# A nanobody against a Cyclobacteriaceae integrase

## The starting interface

The starting design is a nanobody whose three CDR loops rest on a mostly helical face of a site-specific integrase from Cyclobacteriaceae. Every structure and binding verdict here comes from computation rather than experiment.

Target, possibly one domain of the protein: MTQNELDGLFNLDLSKDKRLDQVRDVFCFSCVTGFRYSDLEQLRREHIKEREIRLTIKKTKEALIVPLNVYSKLILEKYKERAYPLPVISNQKFNKYIKELCEKAEINEPLEIIRFRGAEKISKIYPKYKVISAHTGRKTFATLSLEKGIPAETVMKITGHADYKSFQRYVKVTEERKRNEMQKAWGAP

Starting nanobody: QVQLQESGGGLVQAGGSLRLSCAASGRLSNLFLMGWFRQAPGKEREFVTAIYRRNGKTNYADSVKGRFTISRDNAKNTAYLQMNSLKPEDTAVYYCAGRYHVLDEDPTSMEYWGQGTQVTVSS

Structure prediction before any mutation:
């Protein structure tokens, strides 16, 4: 997701729809922390420190240290009276409601999805909201952090990526997005 | 295009009150931050107050604390500045300002500006 789309979701008035209001906050939290769904589900108040979140990944036993920011602080403040820091629902419902949320936010630009069946190229066009899922939050964190000039090595430590090769796809997406913004700002042939 | 439209400026005697309004139009009615700045003749523009959309938290310049109150009506996409106990030194052009982007914690960092409305406080 772009910076404008993230801020659009964060600013969207969902006061009349508690289900989507909570899904928006959890999804935006993923976008600004890089947490996967499993990390969101295991998050507890003892993990939240004054300036950062400290969480041990169950699978790798590695510690994640994720700085707090304006977004994460405001989300955590909203839910400060709950037993758990975030109102996390099942992964299946979360993925379904993220698509409903993004449709309501008019995140609907056409995206071409290309895949191969043997040598045959298969291309389908979807509105963007249909291809957004729980994993999109972590992807958004990585790409936006790189766009803000945070070094790839630093972003990898926050997200827990072990090597640059697995991370390189976010670098490529960031470069494509930079090219498109230059075209918008300066025009394209 | 985003437009911030101020209203409610005018002439008032010292000790009086005045209420300014700022209407935001279009899709940017969900601004993360709205606020007011002012510029007196021969001075630089200065921060007066701001209010966050999400939690309603407010910030005030020291010179206006206790006298000025910012509020926000999200349904009308409008911010208000209630100015009480006005002093001649409050005489300025008052600018509505807004920010869409969340990233900056600075309540004075603004992206959109109104045209301004004159407030004159006579002694």
């Amino acid at each position: 997701m772009t910076q404008n789309e993230l801020d659009g979701l964060f600013n969207l008035d969902l006061s009349k729809d508690k289900r989507l209001d909570q899904v928006r906050d959890v999804f935006c939290f993923s976008c600004v922390t890089g947490f996967r769904y499993s990390d969101l589900e295991q998050l507890r108040r003892e993990h939240i420190k004054e300036r950062e979140i400290r969480l041990t990944i169950k699978k790798t036993k590695e510690a994640l240290i994720v700085p707090l920011n304006v977004y994460s602080k405001l989300i955590l403040e909203k839910y400060k009276e709950r037993a758990y820091p975030l109102p996390v629902i099942s992964n299946q419902k979360f993925n379904k409601y993220i698509k409903e949320l993004c449709e309501k936010a008019e995140i609907n630009e056409p995206l071409e999805i290309i895949r191969f069946r043997g040598a045959e190229k298969i291309s389908k066009i979807y509105p963007k909201y249909k291809v957004i899922s729980a994993h999109t939050g972590r992807k958004t964190f990585a790409t936006l952090s790189l766009e803000k000039g945070i070094p790839a090595e630093t972003v990898m430590k926050i997200t827990g990526h072990a090597d640059y090769k697995s991370f390189q796809r976010y670098v490529k997406v960031t470069e494509e997005r930079k090219r498109n913004e230059m075209q918008k700002a300066w025009g394209a042939p | 295009q985003v437009q911030l439209q101020e209203s409610g400026g005018g002439l008032v005697q010292a000790g009086g009150s005045l209420r300014l309004s700022c209407a935001a139009s279009g899709r940017l009615s969900n601004l993360f931050l709205m606020g007011w700045f002012r510029q007196a003749p021969g001075k630089e523009r200065e921060f007066v107050t701001a209010i966050y959309r999400r939690n309603g938290k407010t910030n005030y310049a020291d010179s206006v604390k206790g006298r000025f109150t910012i509020s926000r009506d999200n349904a009308k996409n409008t911010a208000y500045l209630q100015m009480n106990s006005l002093k001649p030194e409050d005489t300025a052009v008052y600018y509505c300002a807004g920010r869409y982007h969340v990233l900056d914690e600075d309540p004075t960092s603004m992206e959109y500006w109104g045209q301004g409305t004159q407030v004159t406080v006579s002694s």

Numbering is sequential along each chain, rather than by an antibody scheme. The binder's F32, R54 and V102 lie against a nonpolar patch formed by target F10, V70, Y71 and L74. Binder Y100 and H101 meet the target's first helix, while binder R27, R54 and E105 form salt bridges with target E106, D25 and K73, respectively.

Each candidate carries one binder mutation and is compared with the parent, the best design so far.

## Across the three loops

V102 in CDR3 packs against target D7, F10, V70 and Y71. Is the V102D variant predicted to be the better binder?

Result: No, predicted far worse. No reliable pose emerges, probably because a carboxylate is costly to bury among nonpolar groups and beside the target's acidic D7.

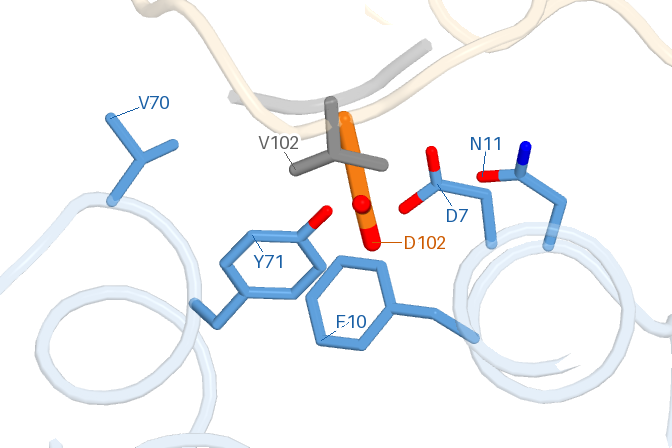
V102D laid onto the parent's pose near target D7, F10, V70 and Y71, with the old side chain gray, the new one orange and target residues blue. In every panel, a dashed line is a polar contact in that particular model; the text goes by what most predictions agree on, which may be fewer bonds.

N55 in CDR2 grazes target L74 and E77. Does predicted binding rise after N55D?

Result: Yes, it rises, and this candidate becomes the parent. D55 only brushes target L74, while binder N30 and R53 gain contacts with target N11. The charge may help arrange this arginine-rich loop, though the contacts do not establish that.

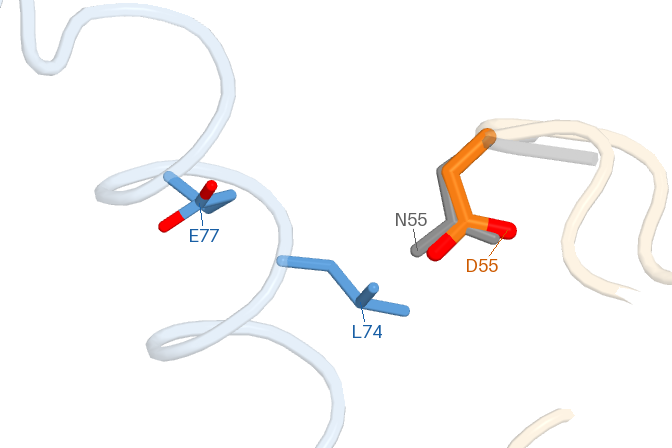
N55D beside target L74 and E77.

L28 in CDR1 lightly touches target N4. Is modelled complex formation favoured or disfavoured by L28Y?

Result: Neither, so L28 stays. The tyrosine packs against and hydrogen-bonds to target N4, but an exposed bond may merely replace one with water.

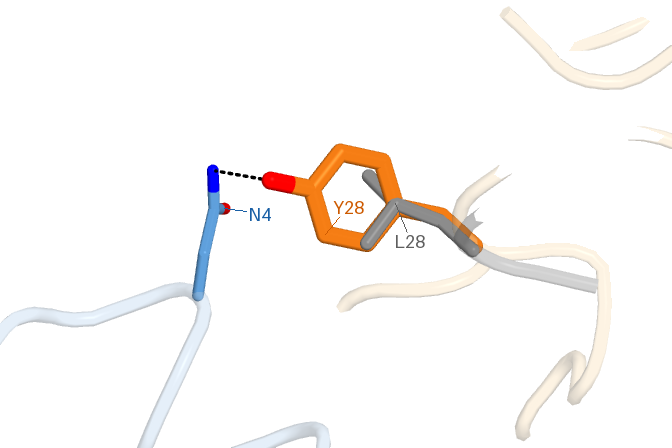
L28Y beside target N4.

N30 in CDR1 packs against target N11 and hydrogen-bonds to it through the backbone. Any predicted benefit from N30S?

Result: No benefit, no harm, and N30 stays. Serine keeps both interactions, suggesting that neither needs asparagine's amide.

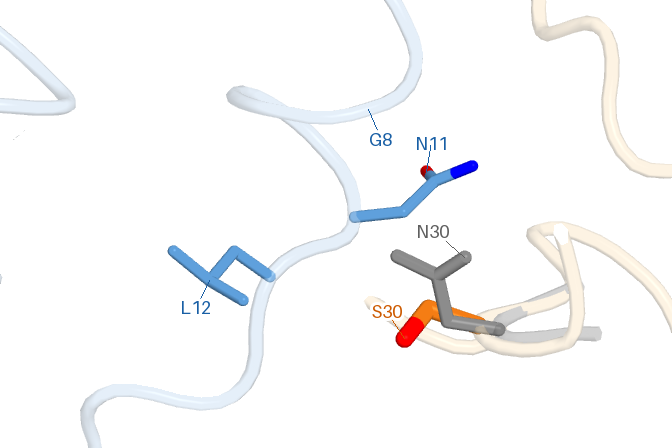
N30S near target G8, N11 and L12.

## CDR3 beside target V70

In the N55D parent, V102 still sits against target D7, F10, V70 and Y71. Quick check on V102D in this background: predicted gain, loss or wash?

Result: A large loss, again without a dependable pose. The CDR2 mutation apparently cannot offset a buried charge.

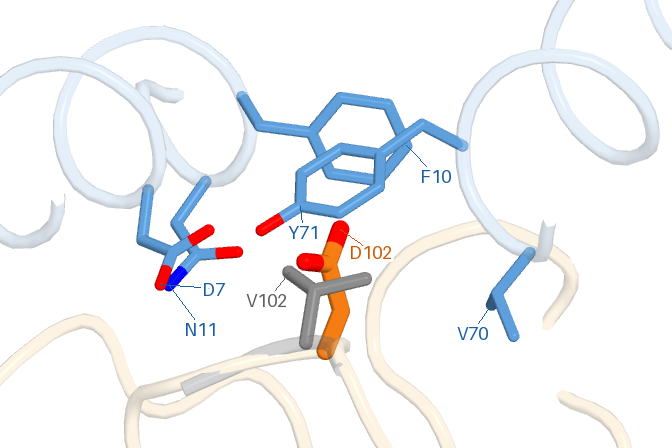
V102D laid onto the parent's pose near target D7, F10, V70 and Y71.

E105 in CDR3 packs against target V70 and forms a salt bridge with target K73. Is E105V predicted to bind better?

Result: No, predicted comparable, so E105 stays. Valine keeps the packing without the salt bridge, which is probably too exposed to contribute much.

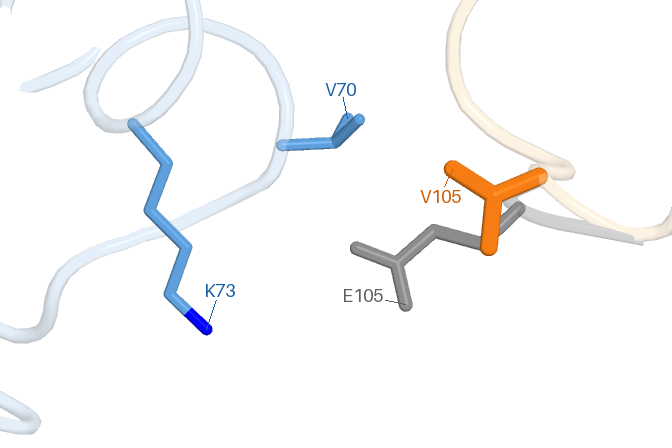
E105V beside target V70 and K73.

Does predicted binding rise after V102I adds a carbon to the side chain nestled among target D7, F10, V70 and Y71?

Result: No, it falls sharply. Isoleucine touches the same residues, but binder F32 loses its packing on target F10, and binder Y100 its packing on target N4. The extra bulk may push these neighbours away.

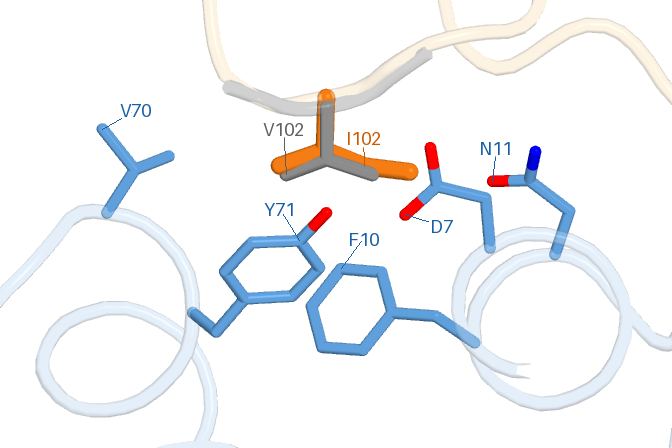
V102I among target D7, F10, V70 and Y71.

## Around target L74 and N11

D55 makes only glancing contact with target L74. Is modelled complex formation favoured or disfavoured by D55A?

Result: Disfavoured, so D55 stays. Alanine has no lasting target contact. Binder N30 and Y100 lose hydrogen bonds, while binder R54 and V102 gain them. Aspartate outperforms both asparagine and alanine, which suggests an indirect role for its charge.

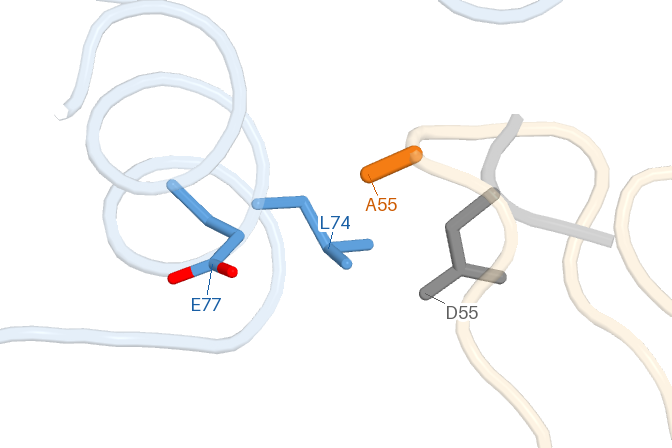
D55A near target L74 and E77.

F32 in CDR1 packs against target F10 and L74. Any predicted benefit from F32M?

Result: None, it is a major liability. Methionine only skims target N11 and L74, and binder E105 loses its packing on target V70. A flexible chain probably cannot replace the ring's broad, rigid face.

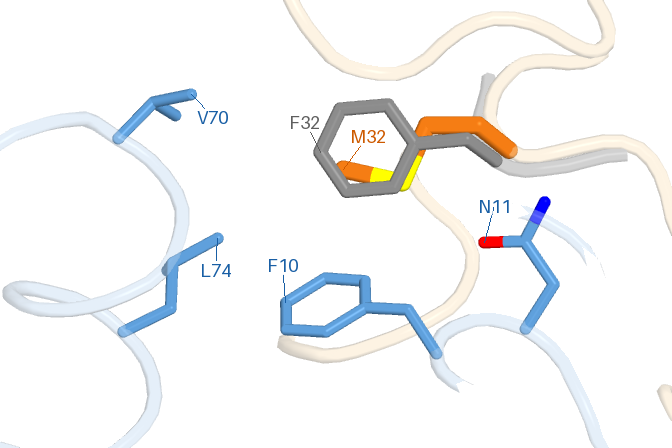
F32M near target F10, N11, V70 and L74.

Y100 in CDR3 packs against target N4, D7 and G8, hydrogen-bonds to the backbones of N4 and G8, and bonds to target N11 through its own backbone. Is Y100R a predicted gain, loss or wash?

Result: A gain, giving a new parent. Arginine keeps the bonds to target N4 and N11 but sheds the packing. Elsewhere, binder R27 pairs with target E106 and binder D55 packs on target L74, while binder N30, H101 and E105 lose contacts. Positive charge may suit the nearby target D7, although no salt bridge to it appears.

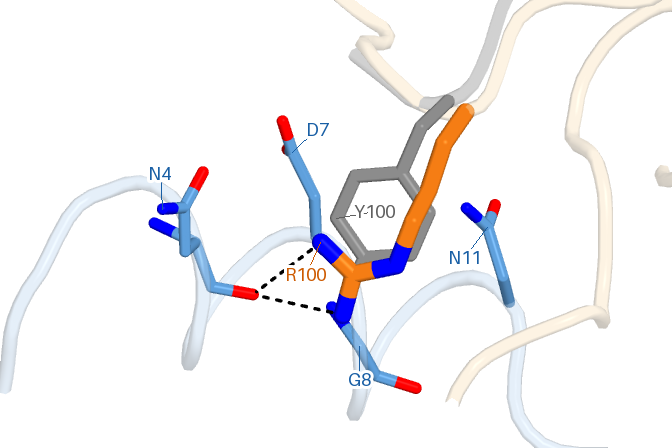
Y100R beside target N4, D7, G8 and N11.

R53 in CDR2 packs against target N11 and hydrogen-bonds to its backbone. Is R53Q predicted to be the better binder?

Result: No, predicted worse, so R53 stays. Glutamine keeps both interactions, but contacts shift elsewhere: binder N30 gains packing on target L12, for example, while the R27 salt bridge and D55 packing disappear. Arginine's length or charge may steady the pose.

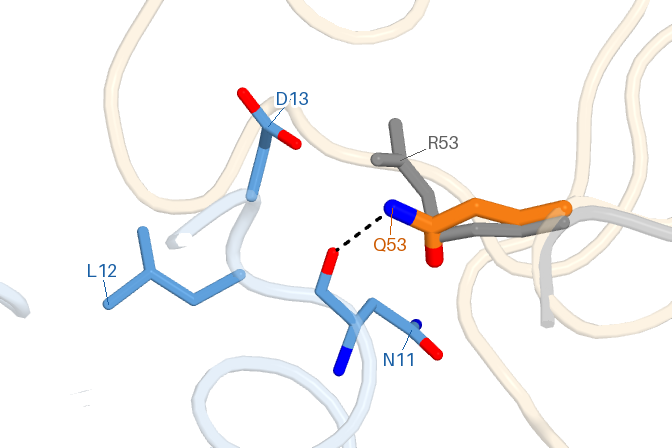
R53Q beside target N11, L12 and D13.

Does predicted binding rise after F32L replaces the ring resting on target F10 and L74 with a branched side chain?

Result: No, it drops steeply. Leucine only grazes target F10 and N11, and binder R54 and D55 lose their packing on target L74. Hydrophobicity alone seems insufficient, and the ring may also support CDR2.

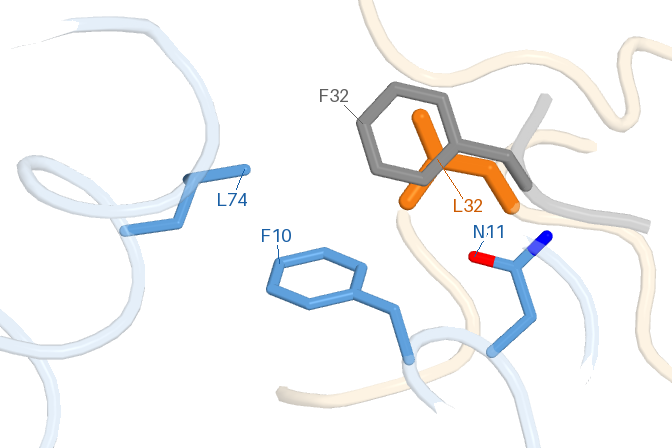
F32L near target F10, N11 and L74.

## Around target D7 and F10

H101 in CDR3 now just brushes target N4 and D7. Is modelled complex formation favoured or disfavoured by H101K?

Result: Favoured, and this candidate becomes the parent. Lysine only grazes target D7, while binder N30 gains a hydrogen bond to the backbone of target D13. Longer-range attraction to the acidic D7 is plausible, but direct contacts explain little.

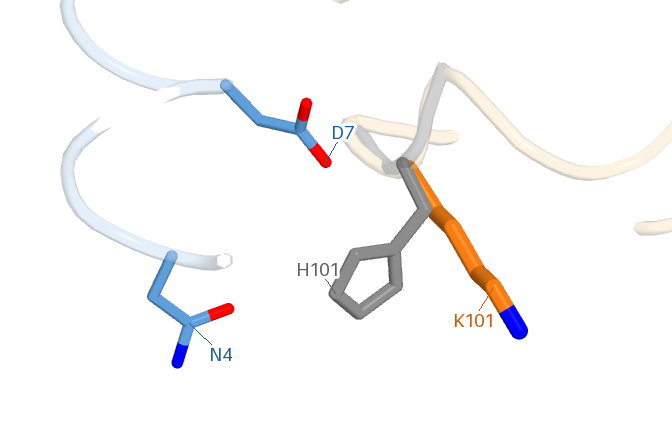
H101K near target N4 and D7.

In this parent, V102 packs against target D7, F10 and Y71, and its backbone hydrogen-bonds to D7. Any predicted benefit from V102Y?

Result: None, it is a severe liability. The model finds no convincing pose, probably because the ring cannot fit the space valine occupies.

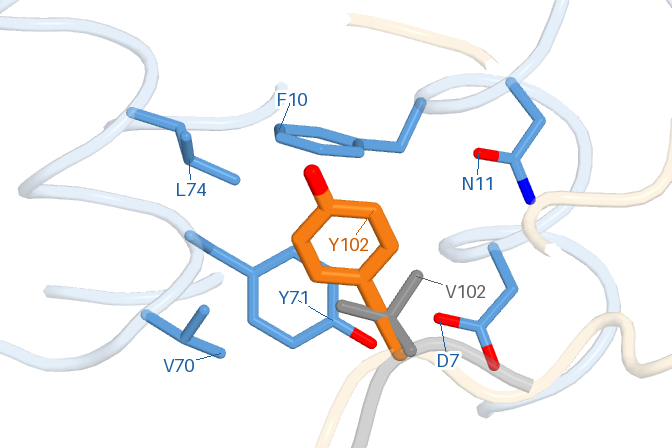
V102Y near target D7, F10, V70, Y71 and L74.

V102T swaps a methyl for a hydroxyl in the same spot, against target D7, F10 and Y71. Predicted gain, loss or wash?

Result: A large loss, even though threonine hydrogen-bonds to target D7 and packs on target F10, V70 and Y71. Its shape resembles valine's, so the likely cost is burying a polar group.

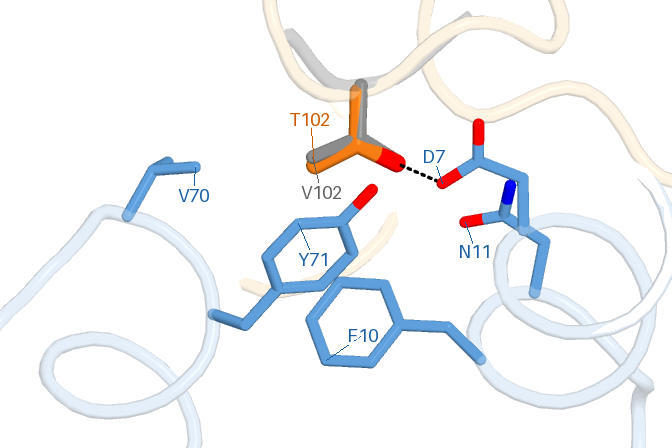
T102 replacing V102 (V102T) among target D7, F10, V70 and Y71.

F32 still lies against target F10 and L74. Is the F32V variant predicted to bind better?

Result: No, predicted far worse, with no trustworthy pose. Valine is probably too short to span those two target residues.

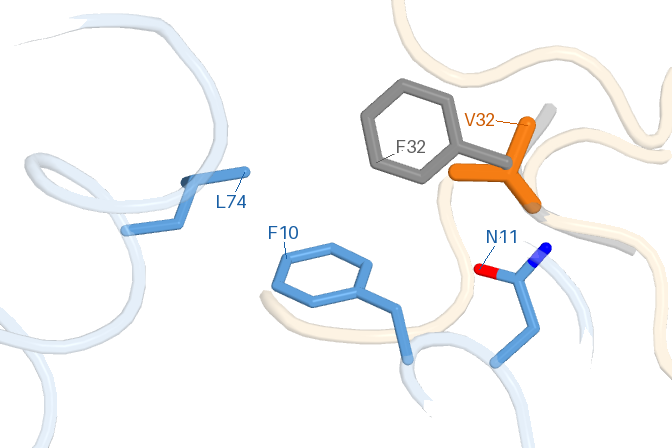
F32V near target F10, N11 and L74.

Does predicted binding rise after V102A trims the side chain facing target D7, F10 and Y71?

Result: No, it falls a long way. Alanine still packs on target F10 and Y71, but loses D7, and its backbone bonds to Y71 instead. Contacts rearrange across all three loops, suggesting that an underfilled pocket lets the binder shift.

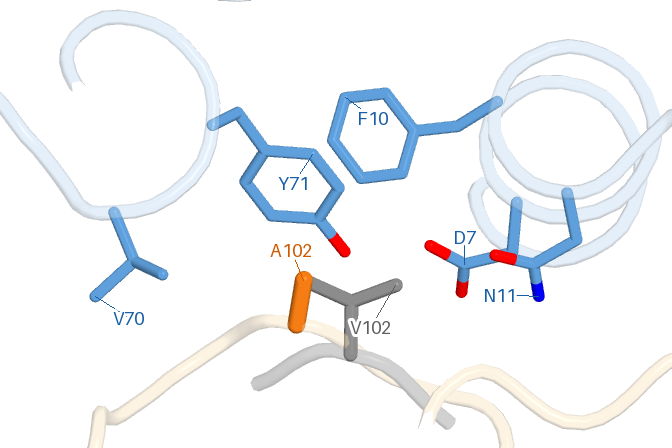
V102A among target D7, F10, V70 and Y71.

F32S puts a small polar group where the ring meets target F10 and L74. Is modelled complex formation favoured or disfavoured?

Result: Strongly disfavoured. Serine only brushes target N11, and binder N30 loses its bond to target D13. The likely cause is again the loss of the ring's broad packing surface.

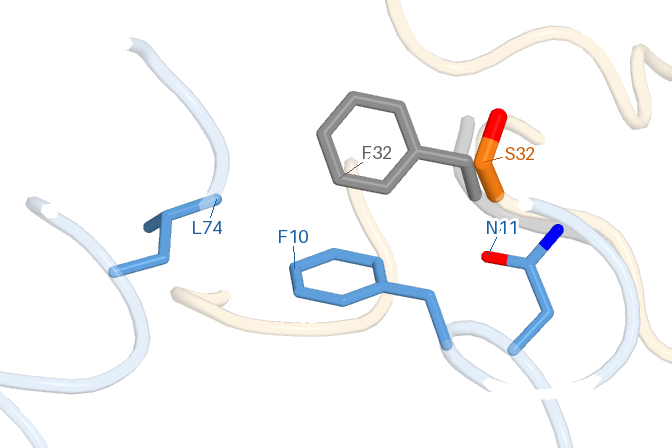
F32S near target F10, N11 and L74.

## What this target wants from a binder

The best design carries N55D, Y100R and H101K. It has a confidently modelled interface and is predicted to bind far better than the starting nanobody.

Final nanobody: QVQLQESGGGLVQAGGSLRLSCAASGRLSNLFLMGWFRQAPGKEREFVTAIYRRDGKTNYADSVKGRFTISRDNAKNTAYLQMNSLKPEDTAVYYCAGRRKVLDEDPTSMEYWGQGTQVTVSS

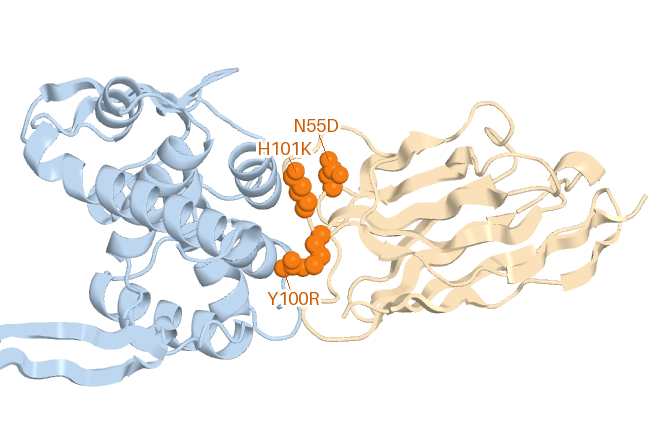
The whole final complex, with the target pale blue, the binder pale orange and the side chains that differ from the start as orange spheres.

The predictions favour a closely fitted nonpolar core on target F10, Y71 and L74. Binder position 102 wants valine, since larger, smaller, polar and charged replacements all fare far worse. Position 32 wants phenylalanine's ring, which none of the nonaromatic substitutes tried can match. Binder R54 also packs on this patch and pairs with target D25, though it remains untested.

Around that core, the predictions favour charged binder residues: arginine at 53, aspartate at 55, and arginine at 100 and lysine at 101 near target D7. Their benefits may be indirect. Positions 28, 30 and 105 each tolerate the one substitution tried.

The changes to avoid, by these predictions, are resizing the core residues, burying polar groups among them, and removing the charge at 53 or 55. An added hydrogen bond is not enough by itself to improve predicted binding.